# Substitutions in a nanobody designed against a DUF493 protein

The target was a DUF493 domain-containing protein from Flavobacteriaceae.

Target sequence: MLLFCLEMDKKTEEFYIRLKEELSTTSVWPSEYLYKFIVPTSPKKIEEVENAFDNIGAVIQTKQSKNAKYTSVSINVMMESPEHVIEKYIEVSSIEGIISL

Starting nanobody, numbered sequentially rather than by an antibody scheme: EVQLVESGGGVVQPGGSLRLSCAASGFTFEFNAMHWVRQAPGKGPEWVSSIFAINDPTLYADSVKGRFTISRDNSKNTLYLQMNSLRPEDTALYYCARTNKDDDDVDSLLGYGDYSSQGTLVTVSS

Predicted starting complex, target first:
Amino acid sequence: MLLFCLEMDKKTEEFYIRLKEELSTTSVWPSEYLYKFIVPTSPKKIEEVENAFDNIGAVIQTKQSKNAKYTSVSINVMMESPEHVIEKYIEVSSIEGIISL
Amino acid sequence: EVQLVESGGGVVQPGGSLRLSCAASGFTFEFNAMHWVRQAPGKGPEWVSSIFAINDPTLYADSVKGRFTISRDNSKNTLYLQMNSLRPEDTALYYCARTNKDDDDVDSLLGYGDYSSQGTLVTVSS
């Protein structure tokens, strides 16, 4: 089970539906997808993001901001479908302070 | 092609307020993080604020936190910056930008984009 939020609000659900349509119409699948996440700098939070992409051939790079308060996590990975892309956004959305780009 | 057009600048006394707008076209606005950046005379660009597409989180530079509010209206493809309690040091040319996702630098992801537009000038003086 992905970390499912039973209380994901309707606005967020509708946003993901529109994103799925956009990805379906602008790309051919399977396709390489670039994720960029920003988290408050924390080994635990960085590990949580990385764990969501375990064992799917992801190439992960991290970089801290100049003041070390934030870390970007860049992930290049082959995704099978727009649905798969959105599943990962949902999976990491519970990480406190995460910003998904 | 991508276009970003800023407006709403002007001359205001210290303590005053202005609302800046950024009209966007040529890309799917709601899926893009958007930023305000300013450049004071003789200085390099300074990140001001960001609003992100997923769940609309916002970030602010310490120098403007509590005084400025970033917002967006996806139905109008428009980004806003409400500026209150303006100070002379807020005098600058203000630009909006969208995220360049290909950049691997966090500080660049938070506020640098295409500055080829004219921006909108804010002058705060007594």

All structures and binding outcomes here were predicted, and none was checked by experiment.

## Variant 1: F31Y/L110K

Binder F31 lay against the target's helical residues F15, R18, L19 and E22, while binder L110 touched target I38. F31Y/L110K was predicted to weaken binding severely and was discarded. No reliable complex emerged, so the new contacts were unknown. An added hydroxyl at the helix or a charge beside I38 could each have been responsible.

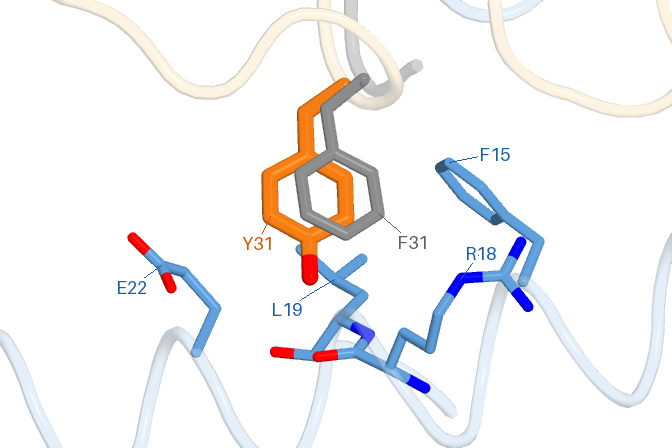
F31Y, with the old side chain in gray, the new one in orange and target F15, R18, L19 and E22 in blue. Dashes in these pictures mark polar contacts in a single prediction; the text follows the consensus of the predictions, so the two can differ.

## Variant 2: F31H/D104E

This pair replaced the same phenylalanine and lengthened binder D104, which formed a salt bridge with target K63. The calculation strongly disfavored it, and the nanobody could not be placed with confidence. Histidine is smaller and more polar than phenylalanine and may have suited target F15 and L19 poorly, though the glutamate could also have contributed.

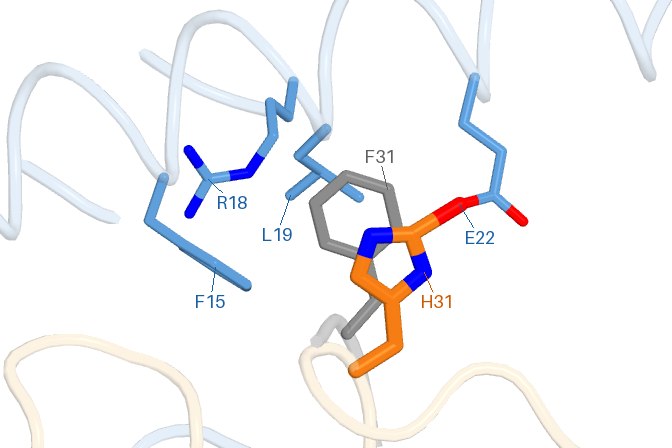
F31H beside target F15, R18, L19 and E22.

## Variant 3: F31N/A53F

Here the binder's helix-facing F31 became asparagine, and A53, which grazed target F15, became phenylalanine. The variant was predicted to bind far more weakly. Its binding geometry was too uncertain to interpret, but a ring at position 53 apparently did not make up for the one removed from 31.

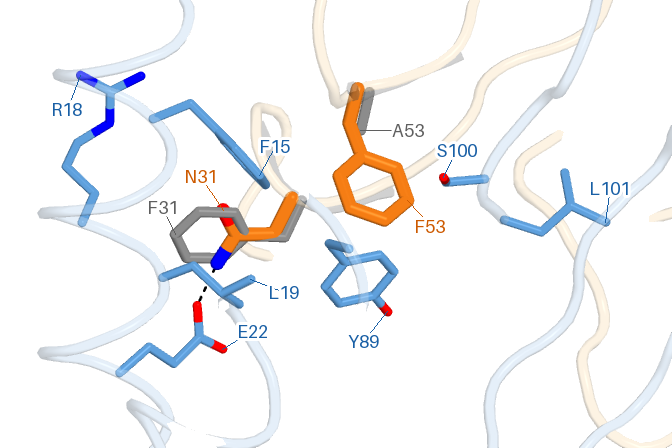
F31N/A53F among target F15, R18, L19, E22, Y89, S100 and L101.

## Variant 4: D104T/V106P

Both substitutions fell in the binder's long CDR3 loop, where D104 paired with target K63 and V106 rested on target Q64, S65, T71 and S72. They were predicted to be tolerated, without a gain, and the parent sequence was retained. T104 hydrogen-bonded through its backbone to target S72, and P106 met K63, Q64, S65 and S72, while binder K101 lost its packing against target L34 and Y35. The salt bridge seemed dispensable, unless the new contacts offset its loss.

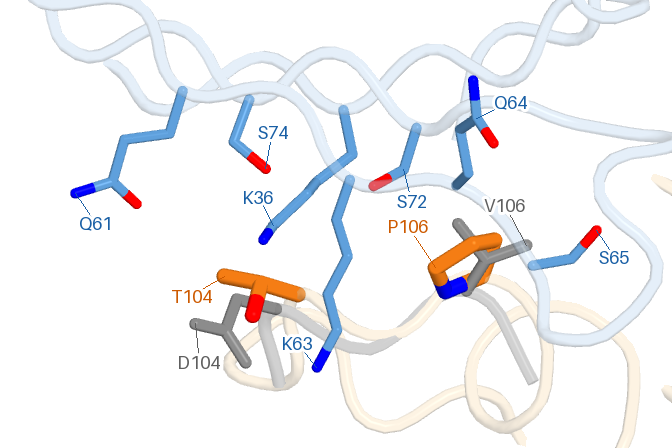
D104T/V106P near target K63, Q64, S65 and S72.

## Variant 5: K101R/D114N

Binder K101 lay along target L34, Y35 and K36, hydrogen-bonding to the backbones of target L34 and L101 and, through its own backbone, to K36. Binder D114 had no persistent partner. The modelled interaction got stronger with K101R/D114N, which became the parent sequence.

R101 preserved those hydrogen bonds, and N114 remained unengaged. Binder V106 and L109 picked up target Y70 and I38, respectively, while binder D107 lost its bond to the target K66 backbone. Arginine's broad guanidinium group may have bridged backbone oxygens better, although neither substitution was tested alone.

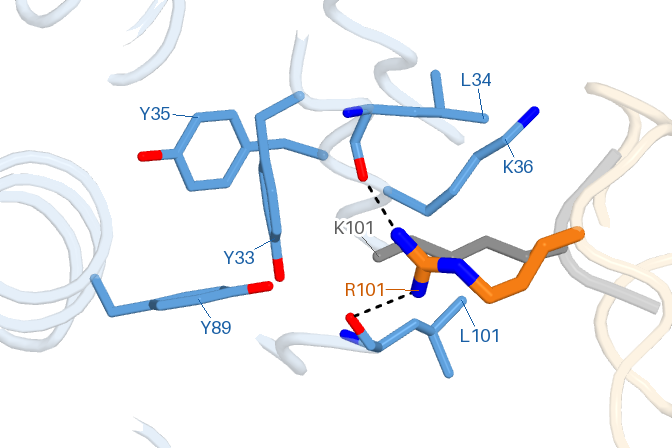
K101R with target Y33, L34, Y35, K36, Y89 and L101.

## Variant 6: I54L/L59T

In the parent sequence, binder I54 contacted target F15, Y16 and S100, and binder L59 contacted target Y70 and I99. I54L/L59T was predicted to be damaging and was not kept. L54 held F15 and Y16 but missed S100, and T59 made no lasting contact. Reduced packing at either position probably outweighed the contact that binder L110 regained with target I38.

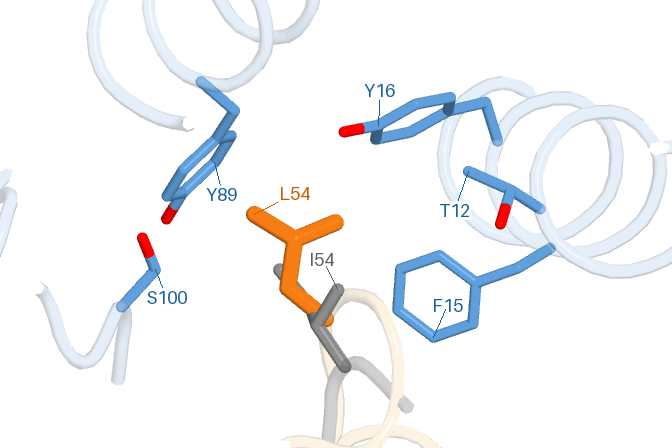
I54L against target T12, F15, Y16, Y89 and S100.

## Variant 7: A33G/D103S

Binder A33 only skimmed target L101, and binder D103 used its backbone to hydrogen-bond to target K36. Shortening both side chains was predicted to be advantageous, and the pair was carried forward. S103 kept the backbone bond, while G33 had no stable partner. The contacts did not explain the gain.

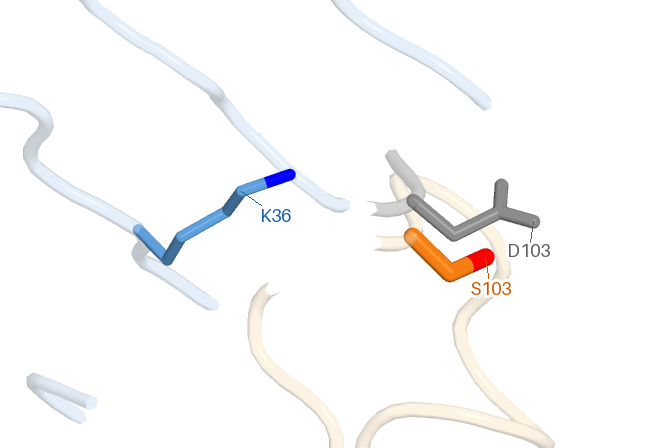
D103S next to target K36.

## Variant 8: E30W/D105W

Tryptophans replaced binder E30, which lay against target R18 in a salt bridge, and D105, at the fringe of target K63. Predicted binding was essentially unchanged, so the parent sequence stood. W30 covered target F15, R18 and L19, and W105 leaned on K63, but binder F31 lost target R18 and E22. The added packing may simply have balanced what it displaced.

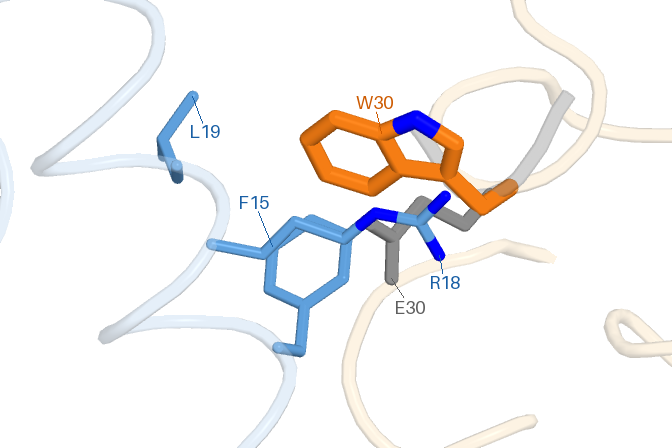
E30W alongside target F15, R18 and L19.

## Variant 9: F31Q/V106E

F31Q/V106E put polar groups in place of binder F31, on the target helix, and V106, on target S65 and S72. The modelled interaction got much weaker. Q31 touched target F15 and hydrogen-bonded to E22 but left R18 and L19, and E106 hardly reached K63. Binder D104 also lost hydrogen bonds to target S72 and S74, and binder L109 left target L101. Stripping nonpolar surface from two separate patches was the likely cost.

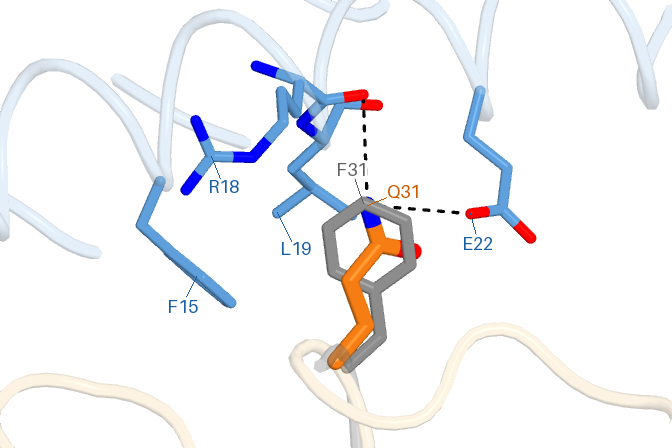
F31Q facing target F15, R18, L19 and E22.

## Variant 10: A53M/T99F

These substitutions enlarged binder A53, now in contact with target F15, and T99, which just brushed target L101. The calculation disfavored the pair. M53 reached target F15 and S100, and F99 met target L101. Elsewhere some contacts formed, but binder D56, D104 and L109 lost interactions with target K11, S72 and I38, respectively. The extra bulk may have shifted how the nanobody sat.

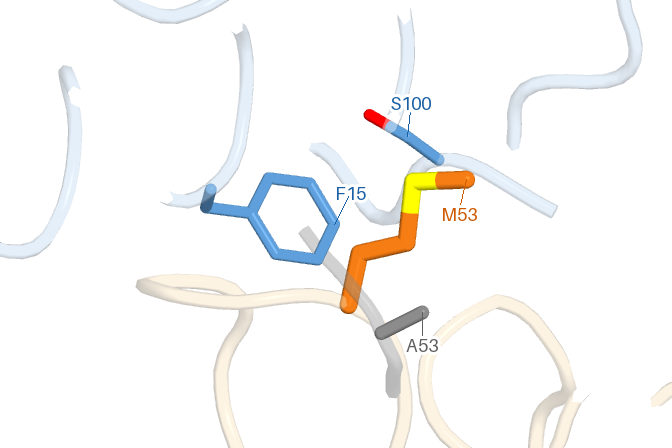
A53M near target F15 and S100.

## Variant 11: D56N/Y112L

Binder D56 formed a salt bridge with target K11, whereas binder Y112 had no consistent target contact. D56N/Y112L was predicted to bind more tightly and became the parent sequence. N56 made only a glancing contact with K11, and L112 stayed clear of the target. Nothing in these contacts accounted for the improvement, and either substitution could have supplied it.

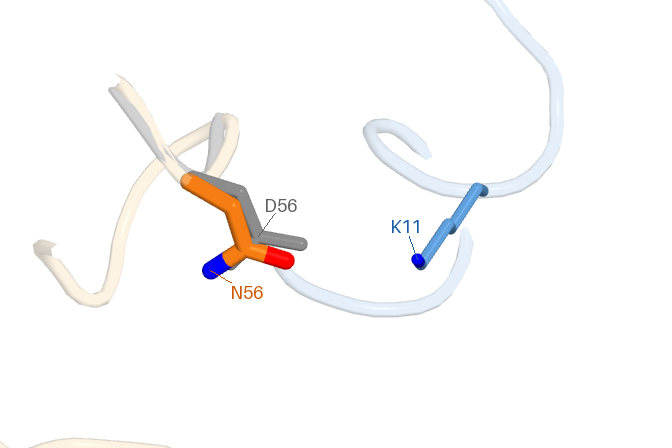
D56N beside target K11.

## Variant 12: R101S/L109V

Next came smaller side chains at binder R101, which hydrogen-bonded to the backbones of target L34 and L101, and binder L109, which spanned target I38 and L101. The change was predicted to be severely damaging. S101 offered only a bond from its backbone to target K36, V109 lost I38, and binder V106 lost target Y70. Both new side chains were probably too short to reach all their former partners.

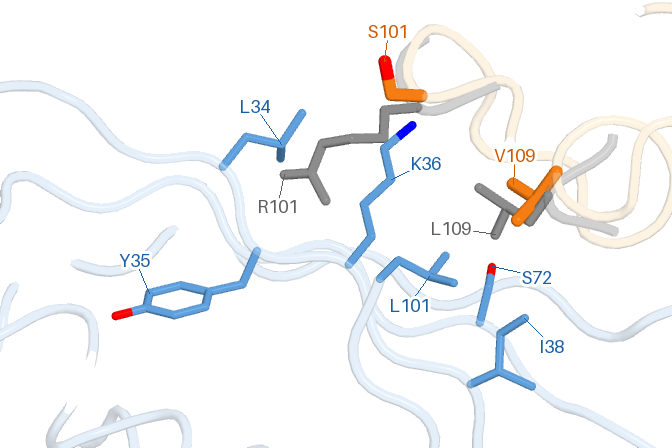
R101S/L109V with target L34, Y35, K36, I38, S72 and L101.

## Variant 13: F52M/D104H

Binder F52 rested on target I99 and L101. Binder D104 by now formed a salt bridge with target K36 and hydrogen bonds with S72 and S74. F52M/D104H was predicted to weaken binding greatly. Yet M52 retained both partners, and H104 hydrogen-bonded to target K36, Q61, S72 and S74, so the contacts offered little explanation. Loss of the flat ring at 52, or a poor fit for histidine at 104, remained possible.

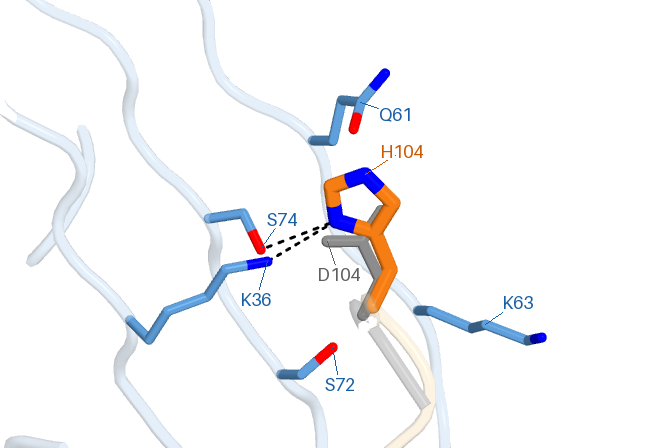
D104H among target K36, Q61, K63, S72 and S74.

## Variant 14: N55T/D104N

This variant changed binder N55, hydrogen-bonded to target T12, and neutralized binder D104, the partner of target K36. It was predicted to be tolerated but no better, and was not adopted. T55 only grazed target T12 and Y16, while N104 hydrogen-bonded to K36, Q61, S72 and S74 and touched K63. As in variant 4, a negative charge at 104 appeared unnecessary.

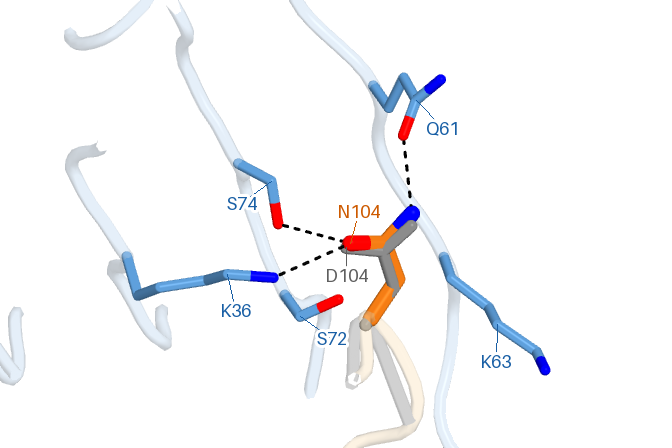
D104N facing target K36, Q61, K63, S72 and S74.

## Variant 15: F31N/D105G

Binder F31 still covered target F15, R18, L19 and E22, and binder D105 had only marginal contact with target K63. F31N/D105G was heavily disfavored by the calculation. N31 traded that packing for a hydrogen bond to R18, and G105 remained peripheral. Binder E30 and I54 also lost packing against target R18 and Y89. The missing ring was the likeliest cause, though glycine may have loosened CDR3.

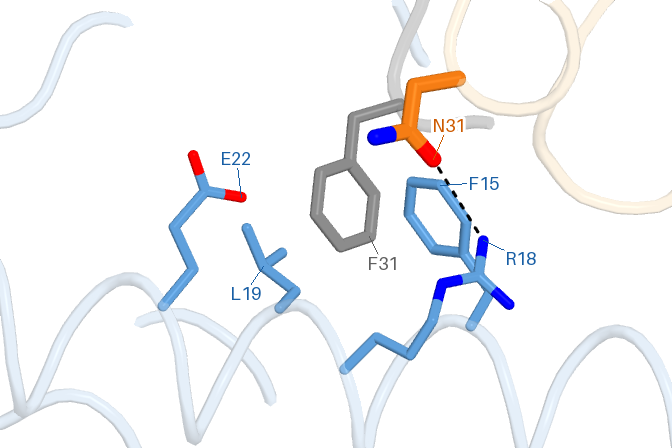
F31N against target F15, R18, L19 and E22.

## Variant 16: F31N/L59W

The same replacement of the helix-bound F31 was paired with tryptophan at binder L59, which by then scarcely reached target Y70. This variant was predicted to bind more weakly. N31 hydrogen-bonded to target E22, W59 spread over I38, Y70 and I99, and binder N55 lost its bond to target T12. The penalty was smaller than in the other F31N variants, suggesting partial compensation by tryptophan, although their accompanying substitutions clouded the comparison.

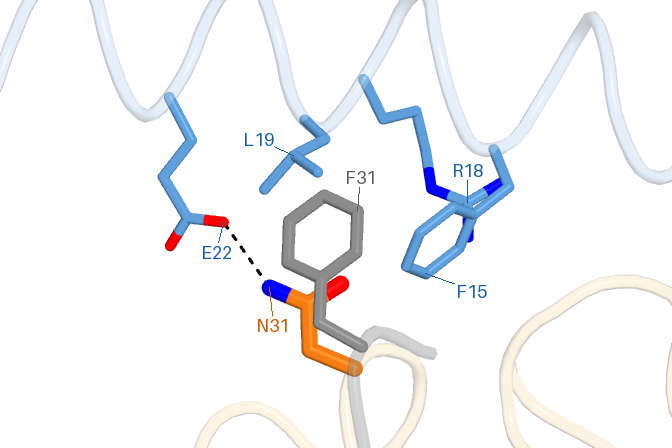
F31N near target F15, R18, L19 and E22.

## Variant 17: N56I/L110Y

Binder N56 sat at the edge of target K11, and binder L110 lay on target I38. With N56I/L110Y, the modelled interaction got far weaker. Both new residues reached target I99, and Y110 kept I38, but binder P57 lost I99 and binder E30 lost its packing against target R18. Crowding around I99 was plausible, though the contacts did not explain so large a drop.

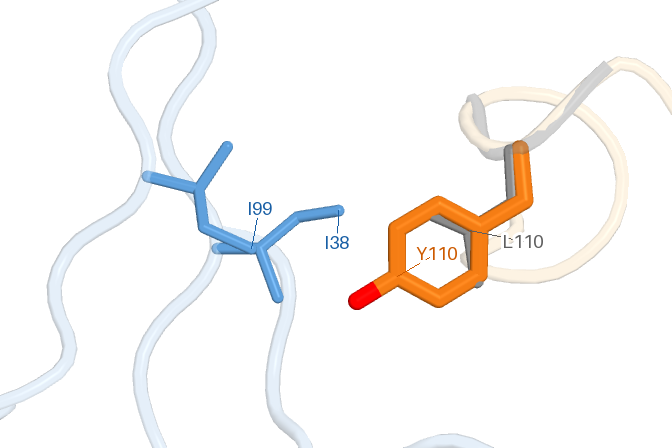
L110Y beside target I38 and I99.

## Variant 18: F52N/L59N

Asparagines replaced binder F52, which covered target I99 and L101, and L59, which lightly touched target Y70. The pair was predicted to weaken binding sharply. Both asparagines contacted I99, but position 52 lost target L101, and binder N55 and P57 lost target T12 and I99. Small polar amides were probably a poor match for this aliphatic surface, consistent with a role for the ring also removed in variant 13.

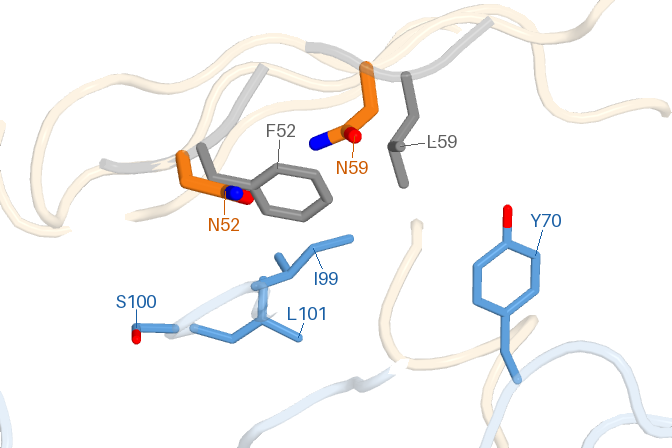
F52N/L59N with target Y70, I99, S100 and L101.

## Variant 19: N55G/V106P

Binder N55 hydrogen-bonded to target T12, and binder V106 sat against target S65, Y70 and S72. The calculation disfavored N55G/V106P, leaving the parent sequence in place. G55 lost the hydrogen bond, while P106 added target K63, Q64 and T71. Proline had been tolerated in variant 4, as had loss of the T12 bond in variant 14, so glycine's flexibility was a reasonable suspect.

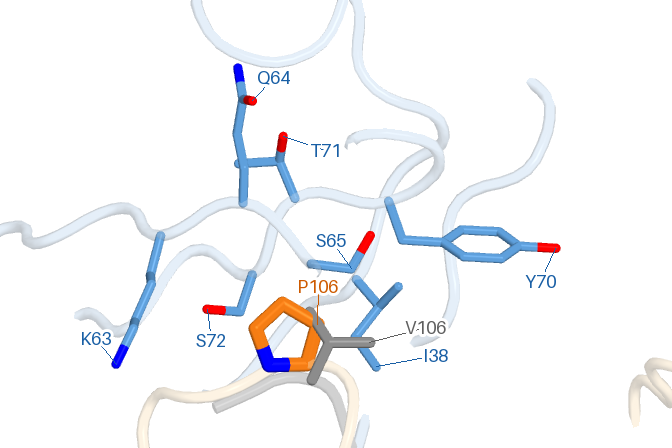
V106P among target I38, K63, Q64, S65, Y70, T71 and S72.

## The resulting design and the target's preferences

The best design was variant 11, which carried A33G/D56N/K101R/D103S/Y112L/D114N. It was predicted to bind far more tightly than the starting nanobody, and its interface was modelled with confidence.

Final sequence: EVQLVESGGGVVQPGGSLRLSCAASGFTFEFNGMHWVRQAPGKGPEWVSSIFAINNPTLYADSVKGRFTISRDNSKNTLYLQMNSLRPEDTALYYCARTNRDSDDVDSLLGLGNYSSQGTLVTVSS

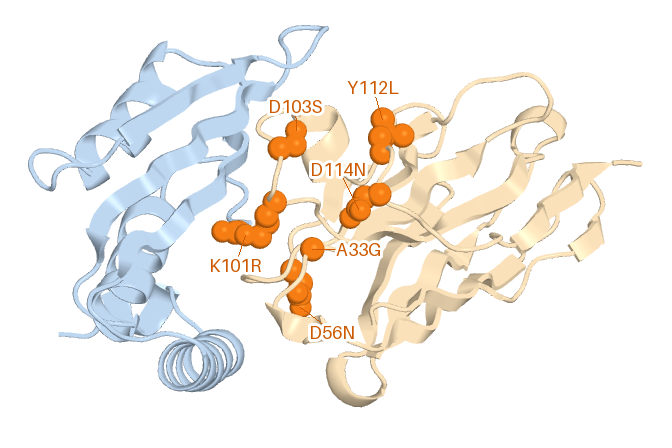
The final complex, with the target in pale blue, the binder in pale orange and side chains that differ from the start as orange spheres.

The predictions favored a binder that covered the target's nonpolar patches and hydrogen-bonded to its exposed backbone. On the helical side, that meant phenylalanine at binder position 31 over target F15, R18, L19 and E22, with I54 alongside on target F15, Y16, Y89 and S100. Around target I38, I99 and L101, it meant an aromatic ring at binder position 52 and leucines at 109 and 110.

Along the target's strands, the favored designs had arginine at binder position 101, reaching the backbones of target L34 and L101, and serine at 103, with its backbone bonded to target K36. Binder position 104 accepted compact polar residues, charged or neutral, and 106 suited valine, with proline tolerated in one pairing. Individual salt bridges seemed less important, since those from binder positions 30, 56 and 104 were each lost in a variant with no predicted penalty.

Because substitutions came in pairs, these assignments remained inferences. The predictions argued most consistently against replacing F31 with anything more polar. They also disfavored variants that removed the ring at 52, shortened 101 and 109, enlarged 53, or put a charge at 106 or 110. Added contacts alone were no assurance of tighter predicted binding.